Designing a minibinder against a bacterial HPt domain

The site considered here, on an HPt domain-containing protein from Flavobacteriales, poses a problem of mixed chemistry. Its helices present methionines, phenylalanines and branched aliphatic side chains alongside glutamates, glutamine, serines and lysine. A binder has to cover the nonpolar surface with groups of suitable shape, and any polar group it buries along the way needs a partner to replace the water it loses. Every structure and binding outcome below comes from computation, and none has been measured.

The target sequence: MSYKHPIDTTFISEQIGDSPEIIVEMSVVFLEVLREYQQSIKEGINSRDFASILLHAHKIKPSLSMFGLKGILEFVIEIEKAAHLEKDIINVLEFSNKVEAELPLIYHQVEEIIDRNS

The starting binder, a minibinder of 68 residues: MLTEKEKKKKEKFEDRKEFIERFYDRILKRLEEAKKSGASPEEIKYYEDMKDGAENLYEALYNKYKNN

In silico complex, binder last:
């Protein structure tokens, strides 16, 4: 199974050892982070609330990095720039749509990691 | 007095909190050691990114627990 944006949990394993239990619990929390991002960005776009868009784009970056989602992180950085510097709803939509298109596969990967380590 | 549902919710929160805190504490220790040893800016950023990731996970966990 080959993913365009594969999750990489080695950063976590390097710090705490190969602990399936910890990987599962951190992955479950990551699902919640992803859901919060998805809902908050959608709401921010609908209301043209660039401050909220910026906040939630900025807020998810470290979690994406922790789970090795570098390609998604780059899209989120572009959302952040568009919301902060230019207040550019067209670019916000472009990059948020790229993230949204990938989220189902990212959720699937997280669920596989949870299942594989349970 | 807590109900059985509330006890289970609190136990699940505390279990997940403990795992995230252990990860966070290890990252803080390694970040401190890297700074004291004069590690490269790249190594320091690596641990800072991991620290920020753990903080983000903890915040999400806490918000879910408080807001159901």
């Amino acid at each position: 199974m080959s993913y365009k944006h594969p999750i990489d949990t080695t950063f976590i394993s390097e710090q705490i050892g190969d602990s399936p239990e910890i990987i599962v619990e951190m992955s479950v929390v990551f699902l919640e982070v992803l859901r919060e991002y998805q809902q908050s960005i959608k709401e921010g776009i609908n209301s043209r609330d660039f401050a909220s868009i910026l906040l939630h784009a900025h807020k998810i970056k470290p979690s994406l990095s922790m789970f090795g989602l570098k390609g998604i992180l780059e899209f989120v950085i572009e959302i952040e720039k568009a919301a902060h510097l230019e207040k550019d709803i067209i670019n916000v939509l472009e990059f948020s749509n790229k993230v949204e298109a990938e989220l189902p596969l990212i959720y699937h990967q997280v669920e596989e990691i949870i299942d594989r380590n349970s | 007095m807590l109900t059985e549902k509330e006890k289970k919710k609190k136990e699940k929160f505390e279990d997940r909190k403990e795992f995230i805190e252990r990860f966070y504490d290890r990252i803080l220790k390694r970040l401190e050691e890297a700074k004291k040893s004069g590690a490269s800016p790249e190594e320091i950023k690596y641990y800072e990114d991991m620290k920020d990731g753990a903080e983000n996970l903890y915040e999400a966990l806490y918000n879910k627990y408080k807001n159901n």

The binder meets the target with two helices. From the first, F19, I20 and F23 lie against a stretch that includes the target's I16, I22, M26 and V29, while the binder's R26 and R30 hydrogen bond to the target's Q15. From the second, M50 and L57 supply nonpolar contacts, and K64 forms a salt bridge with the target's E32. Each mutant is made from the best design so far, called the incumbent, and is compared with it. All substitutions are in the binder.

What M50->E does to predicted binding is weaken it. In the starting design, this second-helix methionine rests against the target's F11 and M66. Glutamate has a similar reach but ends in a charge, which neither neighbor can compensate. The mutant has no reliable modelled pose, so its contacts are unknown, but the cost of stripping water from a carboxylate is a likely explanation. The methionine stays.

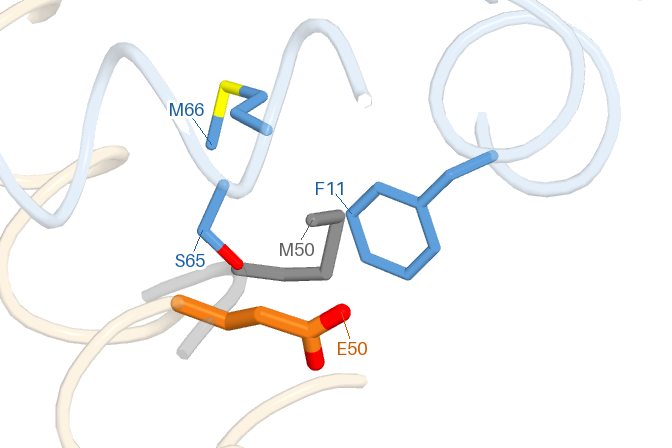
M50->E near the target's F11, S65 and M66, with the old side chain in gray, the new one in orange and target residues in blue. These views use one predicted model apiece and draw its polar contacts as dashes; the description keeps to bonds found in a majority of the models.

F23->D with K64->R may render the binder far less potent than the incumbent at binding the target. F23 sits among the target's I12, Q15, I16, M26 and M66, and K64 pairs with the target's E32. Again no trustworthy pose emerges. Arginine preserves the positive charge at 64, whereas aspartate puts a short, charged group in largely hydrophobic surroundings. That makes position 23 the stronger suspect, although the pair cannot be separated here. Neither is kept.

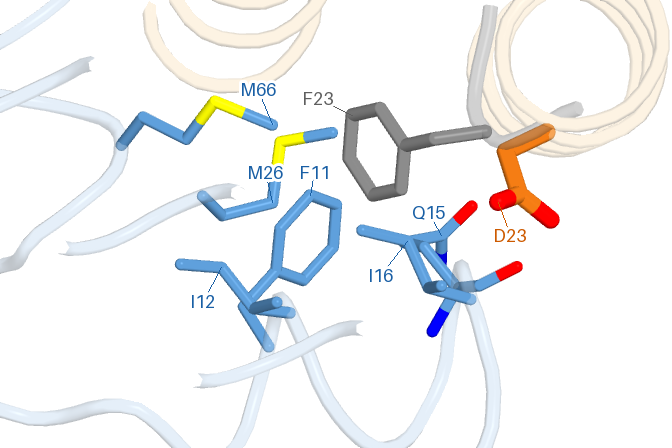
F23->D with the target's F11, I12, Q15, I16, M26 and M66.

For D49->A with G53->I, the prediction is impaired binding. Both positions lie on the second helix and only graze the target, D49 at P62 and S65, and G53 at P62, S63 and M66. The mutant cannot be placed with confidence. A glycine already within reach of the other protein may leave too little room for a branched side chain, though the loss of the aspartate could also contribute. The starting design remains the incumbent.

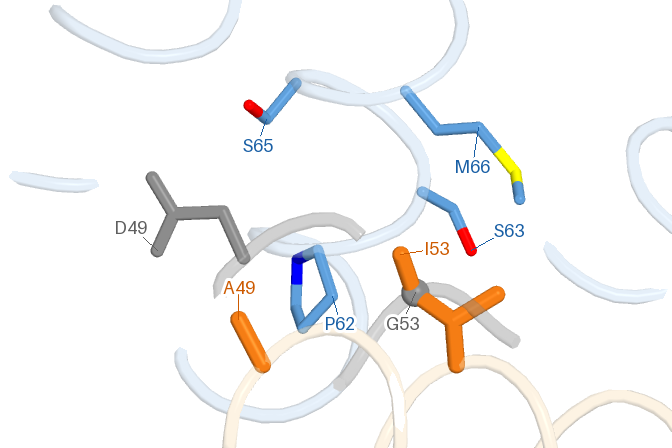
G53->I and D49->A beside the target's P62, S63, S65 and M66.

With F19->L and G53->A in place, the binder is predicted to outperform the incumbent. On the first helix, F19 lies against the target's E21, I22 and E25. Leucine keeps I22 and E25 but trades E21 for the nonpolar M26. On the second helix, alanine's methyl group settles against the target's P62 and M66, which glycine only brushed, and alanine is also the better helix former. Elsewhere, the binder's E59 gains a salt bridge to the target's K59, and the binder's L57 loses the target's F30. Either substitution could account for the gain, and both are carried forward in the new incumbent.

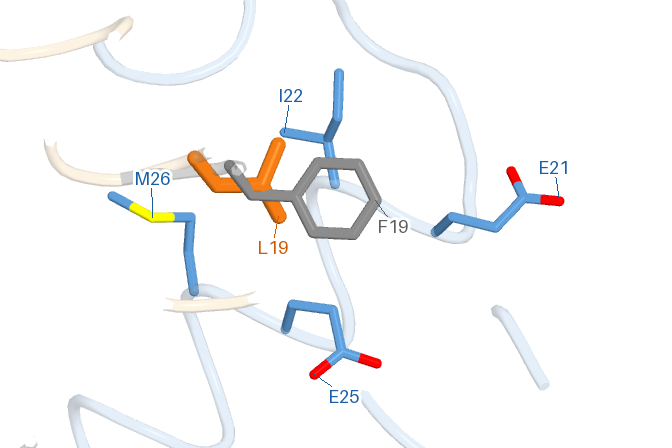
F19->L with the target's E21, I22, E25 and M26.

Relative to that incumbent, F23->L makes the predicted interaction much stronger. The phenylalanine contacts the target's F11, Q15, I16, M26 and M66, of which leucine retains Q15, I16 and M66. Its neighbors adjust as well: the binder's I20 reaches the target's M26, and the binder's L57 gives up the target's M66 for F30 and F67. A reasonable inference is that the ring is slightly too bulky, and that leucine lets both helices seat better while keeping the position hydrophobic. A residue can thus touch less and still serve the whole interface better. This mutant becomes the incumbent.

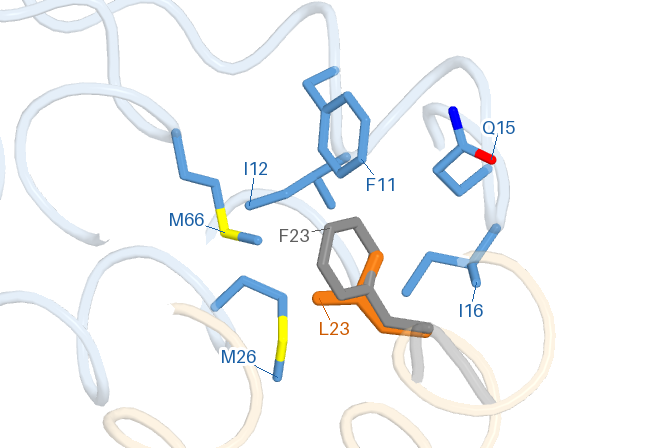
F23->L among the target's F11, I12, Q15, I16, M26 and M66.

What D15->K with R22->E does to computed binding is leave it about as it is. Both reverse a charge on the first helix. D15 has no persistent contact, whereas lysine forms a salt bridge with the target's E21. R22 skims the target's I16, and glutamate lies more firmly against it. An exposed salt bridge competes with water and often yields little, which may apply here, although opposing effects could also cancel. The incumbent stands.

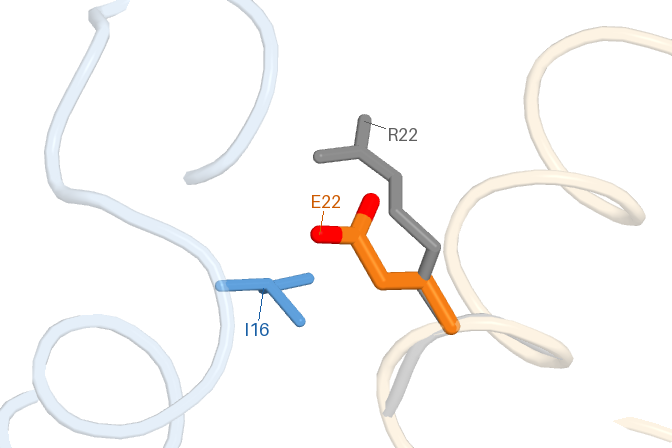
R22->E next to the target's I16.

I20->M with R26->K is expected to render the binder much less potent than the incumbent. Methionine keeps isoleucine's contact with the target's M26 and adds V29. Lysine still lies along the target's Q15, but lacks the hydrogen bond that arginine makes to its backbone. The binder's R30 also loses its hydrogen bond to Q15, and its K12 loses a salt bridge to the target's E25. Undoing the polar attachment at Q15 is a plausible cause, but the more flexible methionine may share the blame. Both are discarded.

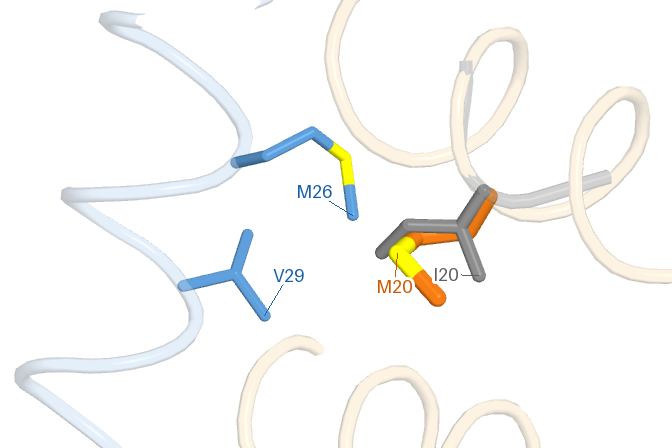
I20->M with the target's M26 and V29.

The prediction for M1->H with Y47->W is essentially unaltered binding. Position 1, in a loop at the start of the chain, makes no lasting contact with either side chain. On the second helix, tryptophan rests on the target's F11, which tyrosine hardly reaches. Farther along that helix, however, L57 loses the target's F67 and L61 loses the target's V29. Packing gained at one end may be paid for at the other, and the pair is not adopted.

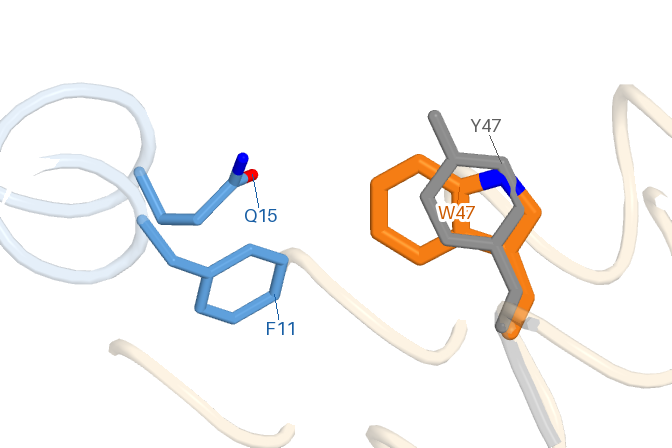
Y47->W near the target's F11 and Q15.

With K12->R in place, the binder roughly matches the incumbent in predicted binding. This first-helix lysine forms a salt bridge with the target's E25, while arginine holds no stable contact. The bridge therefore seems dispensable, perhaps because the binder's R16 also pairs with E25. Its disappearance in other mutants is accordingly a poor explanation for a loss. The incumbent keeps its lysine.

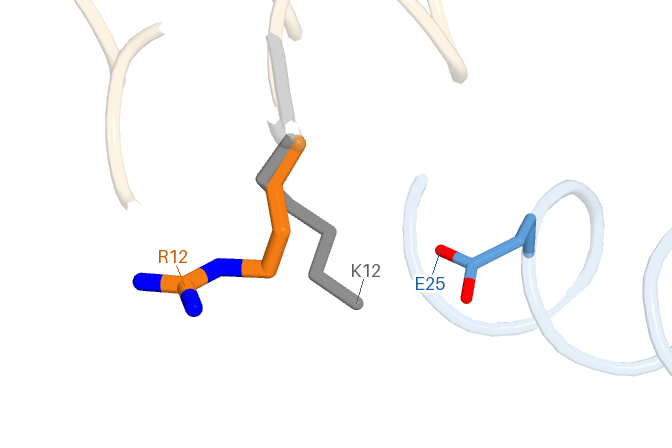
K12->R and the target's E25.

Relative to the incumbent, L57->A makes the modelled interaction weaker. Leucine extends from the second helix to the target's V29, F30 and F67. Alanine touches the target's M26 and V29 but reaches neither aromatic ring. Contacts also shuffle along the first helix, where the binder's L19 loses the target's M26 and the binder's R22 gains a salt bridge to the target's E21. These changes evidently do not make up for what is probably an underfilled hydrophobic hollow, and L57 is retained.

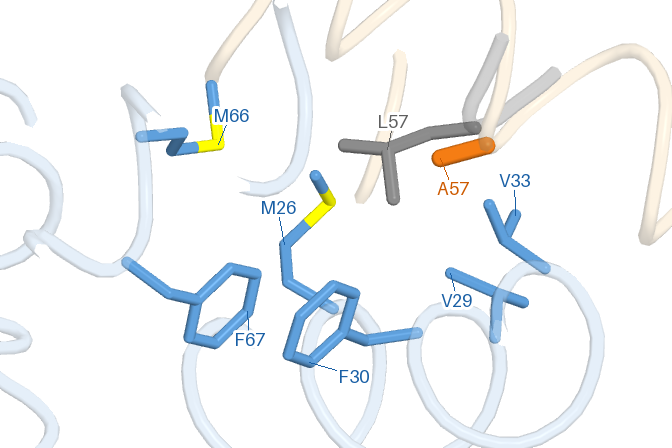
L57->A with the target's M26, V29, F30, V33, M66 and F67.

What R26->T with A53->I does to predicted binding is weaken it greatly. In the incumbent, R26 hydrogen bonds to the backbone of the target's Q15, and A53 fits against the target's P62 and M66. The mutant yields no dependable pose. Threonine may be too short for the hydrogen bond, and isoleucine too large for the gap. Both mutants with isoleucine at 53 lack a reliable pose, which suggests crowding, though each carries a second substitution. Neither change is kept.

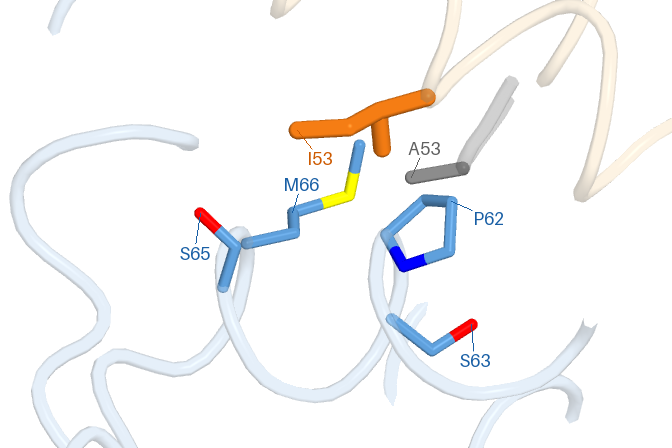
A53->I beside the target's P62, S63, S65 and M66.

D49->E is expected to leave the binder about as potent as the incumbent. Aspartate makes only glancing contact with the target's P62, and glutamate is similarly tentative with P62 and S65. At this edge of the interface, a slightly longer side chain with the same charge can presumably stay in water. The incumbent is unchanged.

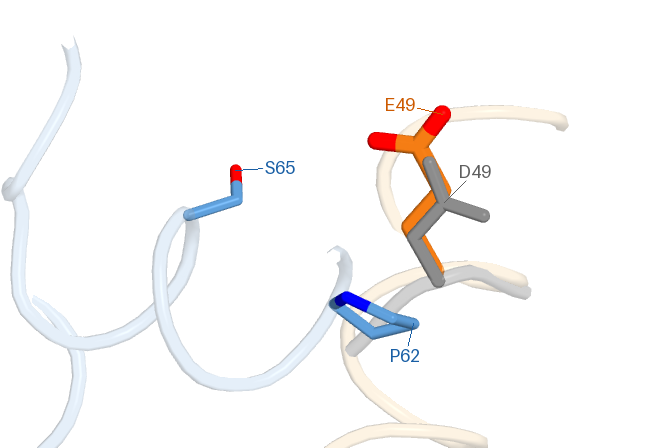
D49->E near the target's P62 and S65.

For A53->S with L57->F, the computed result is severely impaired binding. Serine keeps alanine's contacts with the target's P62 and M66, but brings a hydroxyl to that nonpolar surface. Phenylalanine abandons the target's F30 and F67 and lies against I22, E25, M26 and V29, and the whole binder shifts. The ring apparently does not fit where leucine does, although the serine's share is unknown. Together with L57->A, this suggests a narrow size preference at 57. The pair is dropped.

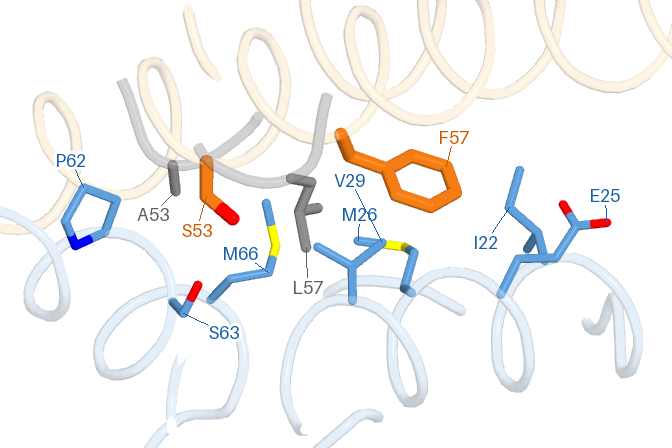
L57->F and A53->S with the target's I22, E25, M26, V29, P62, S63 and M66.

With R26->N and N63->R in place, the binder is predicted to be level with the incumbent. Asparagine gives up arginine's packing against the target's Q15 but preserves the hydrogen bond to its backbone. Near the end of the second helix, position 63 exchanges a hydrogen bond to the target's E36 for a salt bridge. Each position keeps its polar partner, which may be why little changes. The incumbent stays.

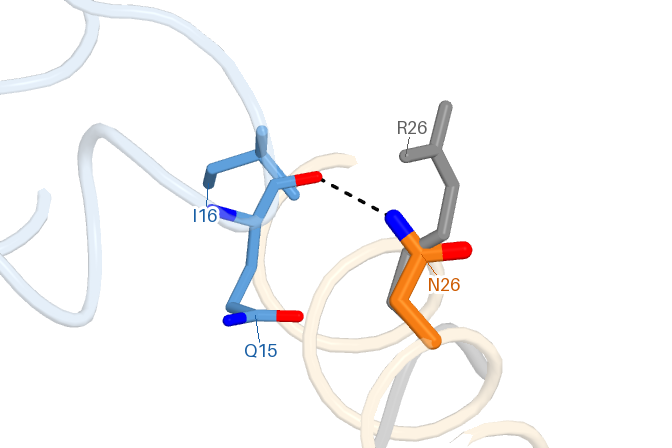
R26->N with the target's Q15 and I16.

Relative to the incumbent, D15->K with R26->N makes the predicted interaction neither clearly stronger nor clearly weaker. Lysine again adds a salt bridge to the target's E21 where aspartate has no contact, and asparagine again preserves the bond to the target's Q15 backbone. Asparagine is now tolerated in two combinations, whereas the lysine mutant, which keeps the charge at 26 and loses that bond, fares much worse. The hydrogen bond thus appears to matter more than the charge. These substitutions are not carried forward.

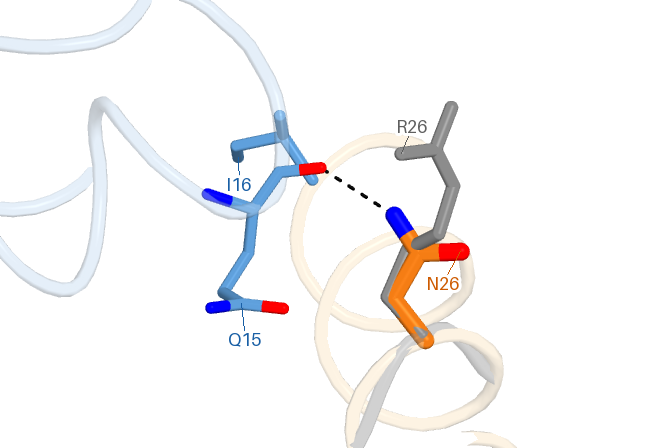
R26->N, from the mutant that also carries D15->K, beside the target's Q15 and I16.

What M50->F does to modelled binding is weaken it sharply. Phenylalanine touches the target's F11, S65 and M66, just as methionine does, so the local contacts do not explain the loss. Elsewhere, the binder's L57 moves from the target's F30 toward M66, and the binder's L19 loses the target's M26. A rigid ring may disturb the seating of the helices where a flexible chain adapts. Since glutamate also fares worse, the position seems to need a side chain both nonpolar and pliable. M50 remains.

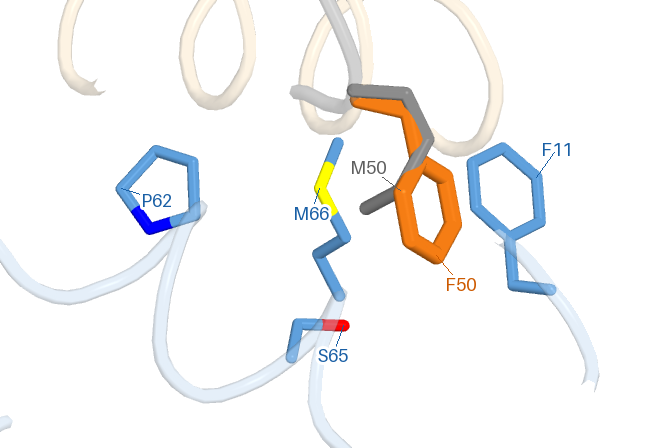
M50->F with the target's F11, P62, S65 and M66.

D49->I may render the binder far less potent than the incumbent. Isoleucine presses on the target's P62, which aspartate only grazes. Meanwhile the binder's N56 loses its hydrogen bond to the target's S63, and the binder's L57 and L19 lose the target's F30 and M26, respectively. Branched bulk here may displace the second helix, or the carboxylate may help in a way the contacts do not show. Both readings fit the tolerance of glutamate and the poorer result of the mutant with alanine at 49. The aspartate is kept.

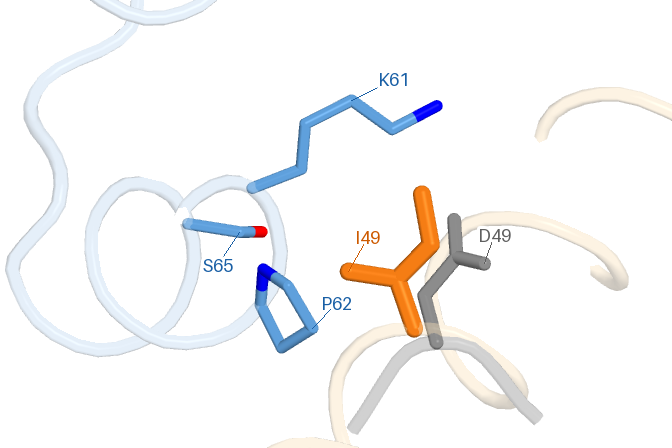
D49->I near the target's K61, P62 and S65.

The best design overall carries F19->L, G53->A and F23->L. It is predicted to bind far better than the starting design, and its interface is modelled with confidence.

Its sequence: MLTEKEKKKKEKFEDRKELIERLYDRILKRLEEAKKSGASPEEIKYYEDMKDAAENLYEALYNKYKNN

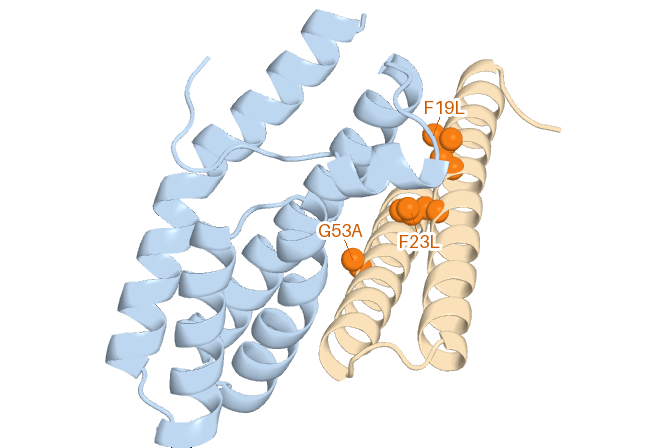
The final complex, with the target in pale blue, the binder in pale orange and the side chains that differ from the start as orange spheres.

The predictions favor a hydrophobic center built from moderately sized, nonaromatic side chains. On the binder, that means leucine at 23 against the target's I16 and M66, leucine at 57 reaching the target's F30 and F67, and methionine at 50 against the target's F11 and M66. Leucine at 19, by the target's I22 and M26, and alanine at 53, against the target's P62 and M66, are favored as a pair.

Around that center, the predictions favor keeping a hydrogen bond from binder position 26 to the target's Q15 backbone, through arginine or asparagine, and an acidic side chain at 49. Extra peripheral salt bridges bring no evident gain. They argue against charge in the hydrophobic center, phenylalanine at 23 or 50, alanine at 57 and isoleucine at 49. On the less certain evidence of paired substitutions, they also argue against phenylalanine at 57 and isoleucine at 53.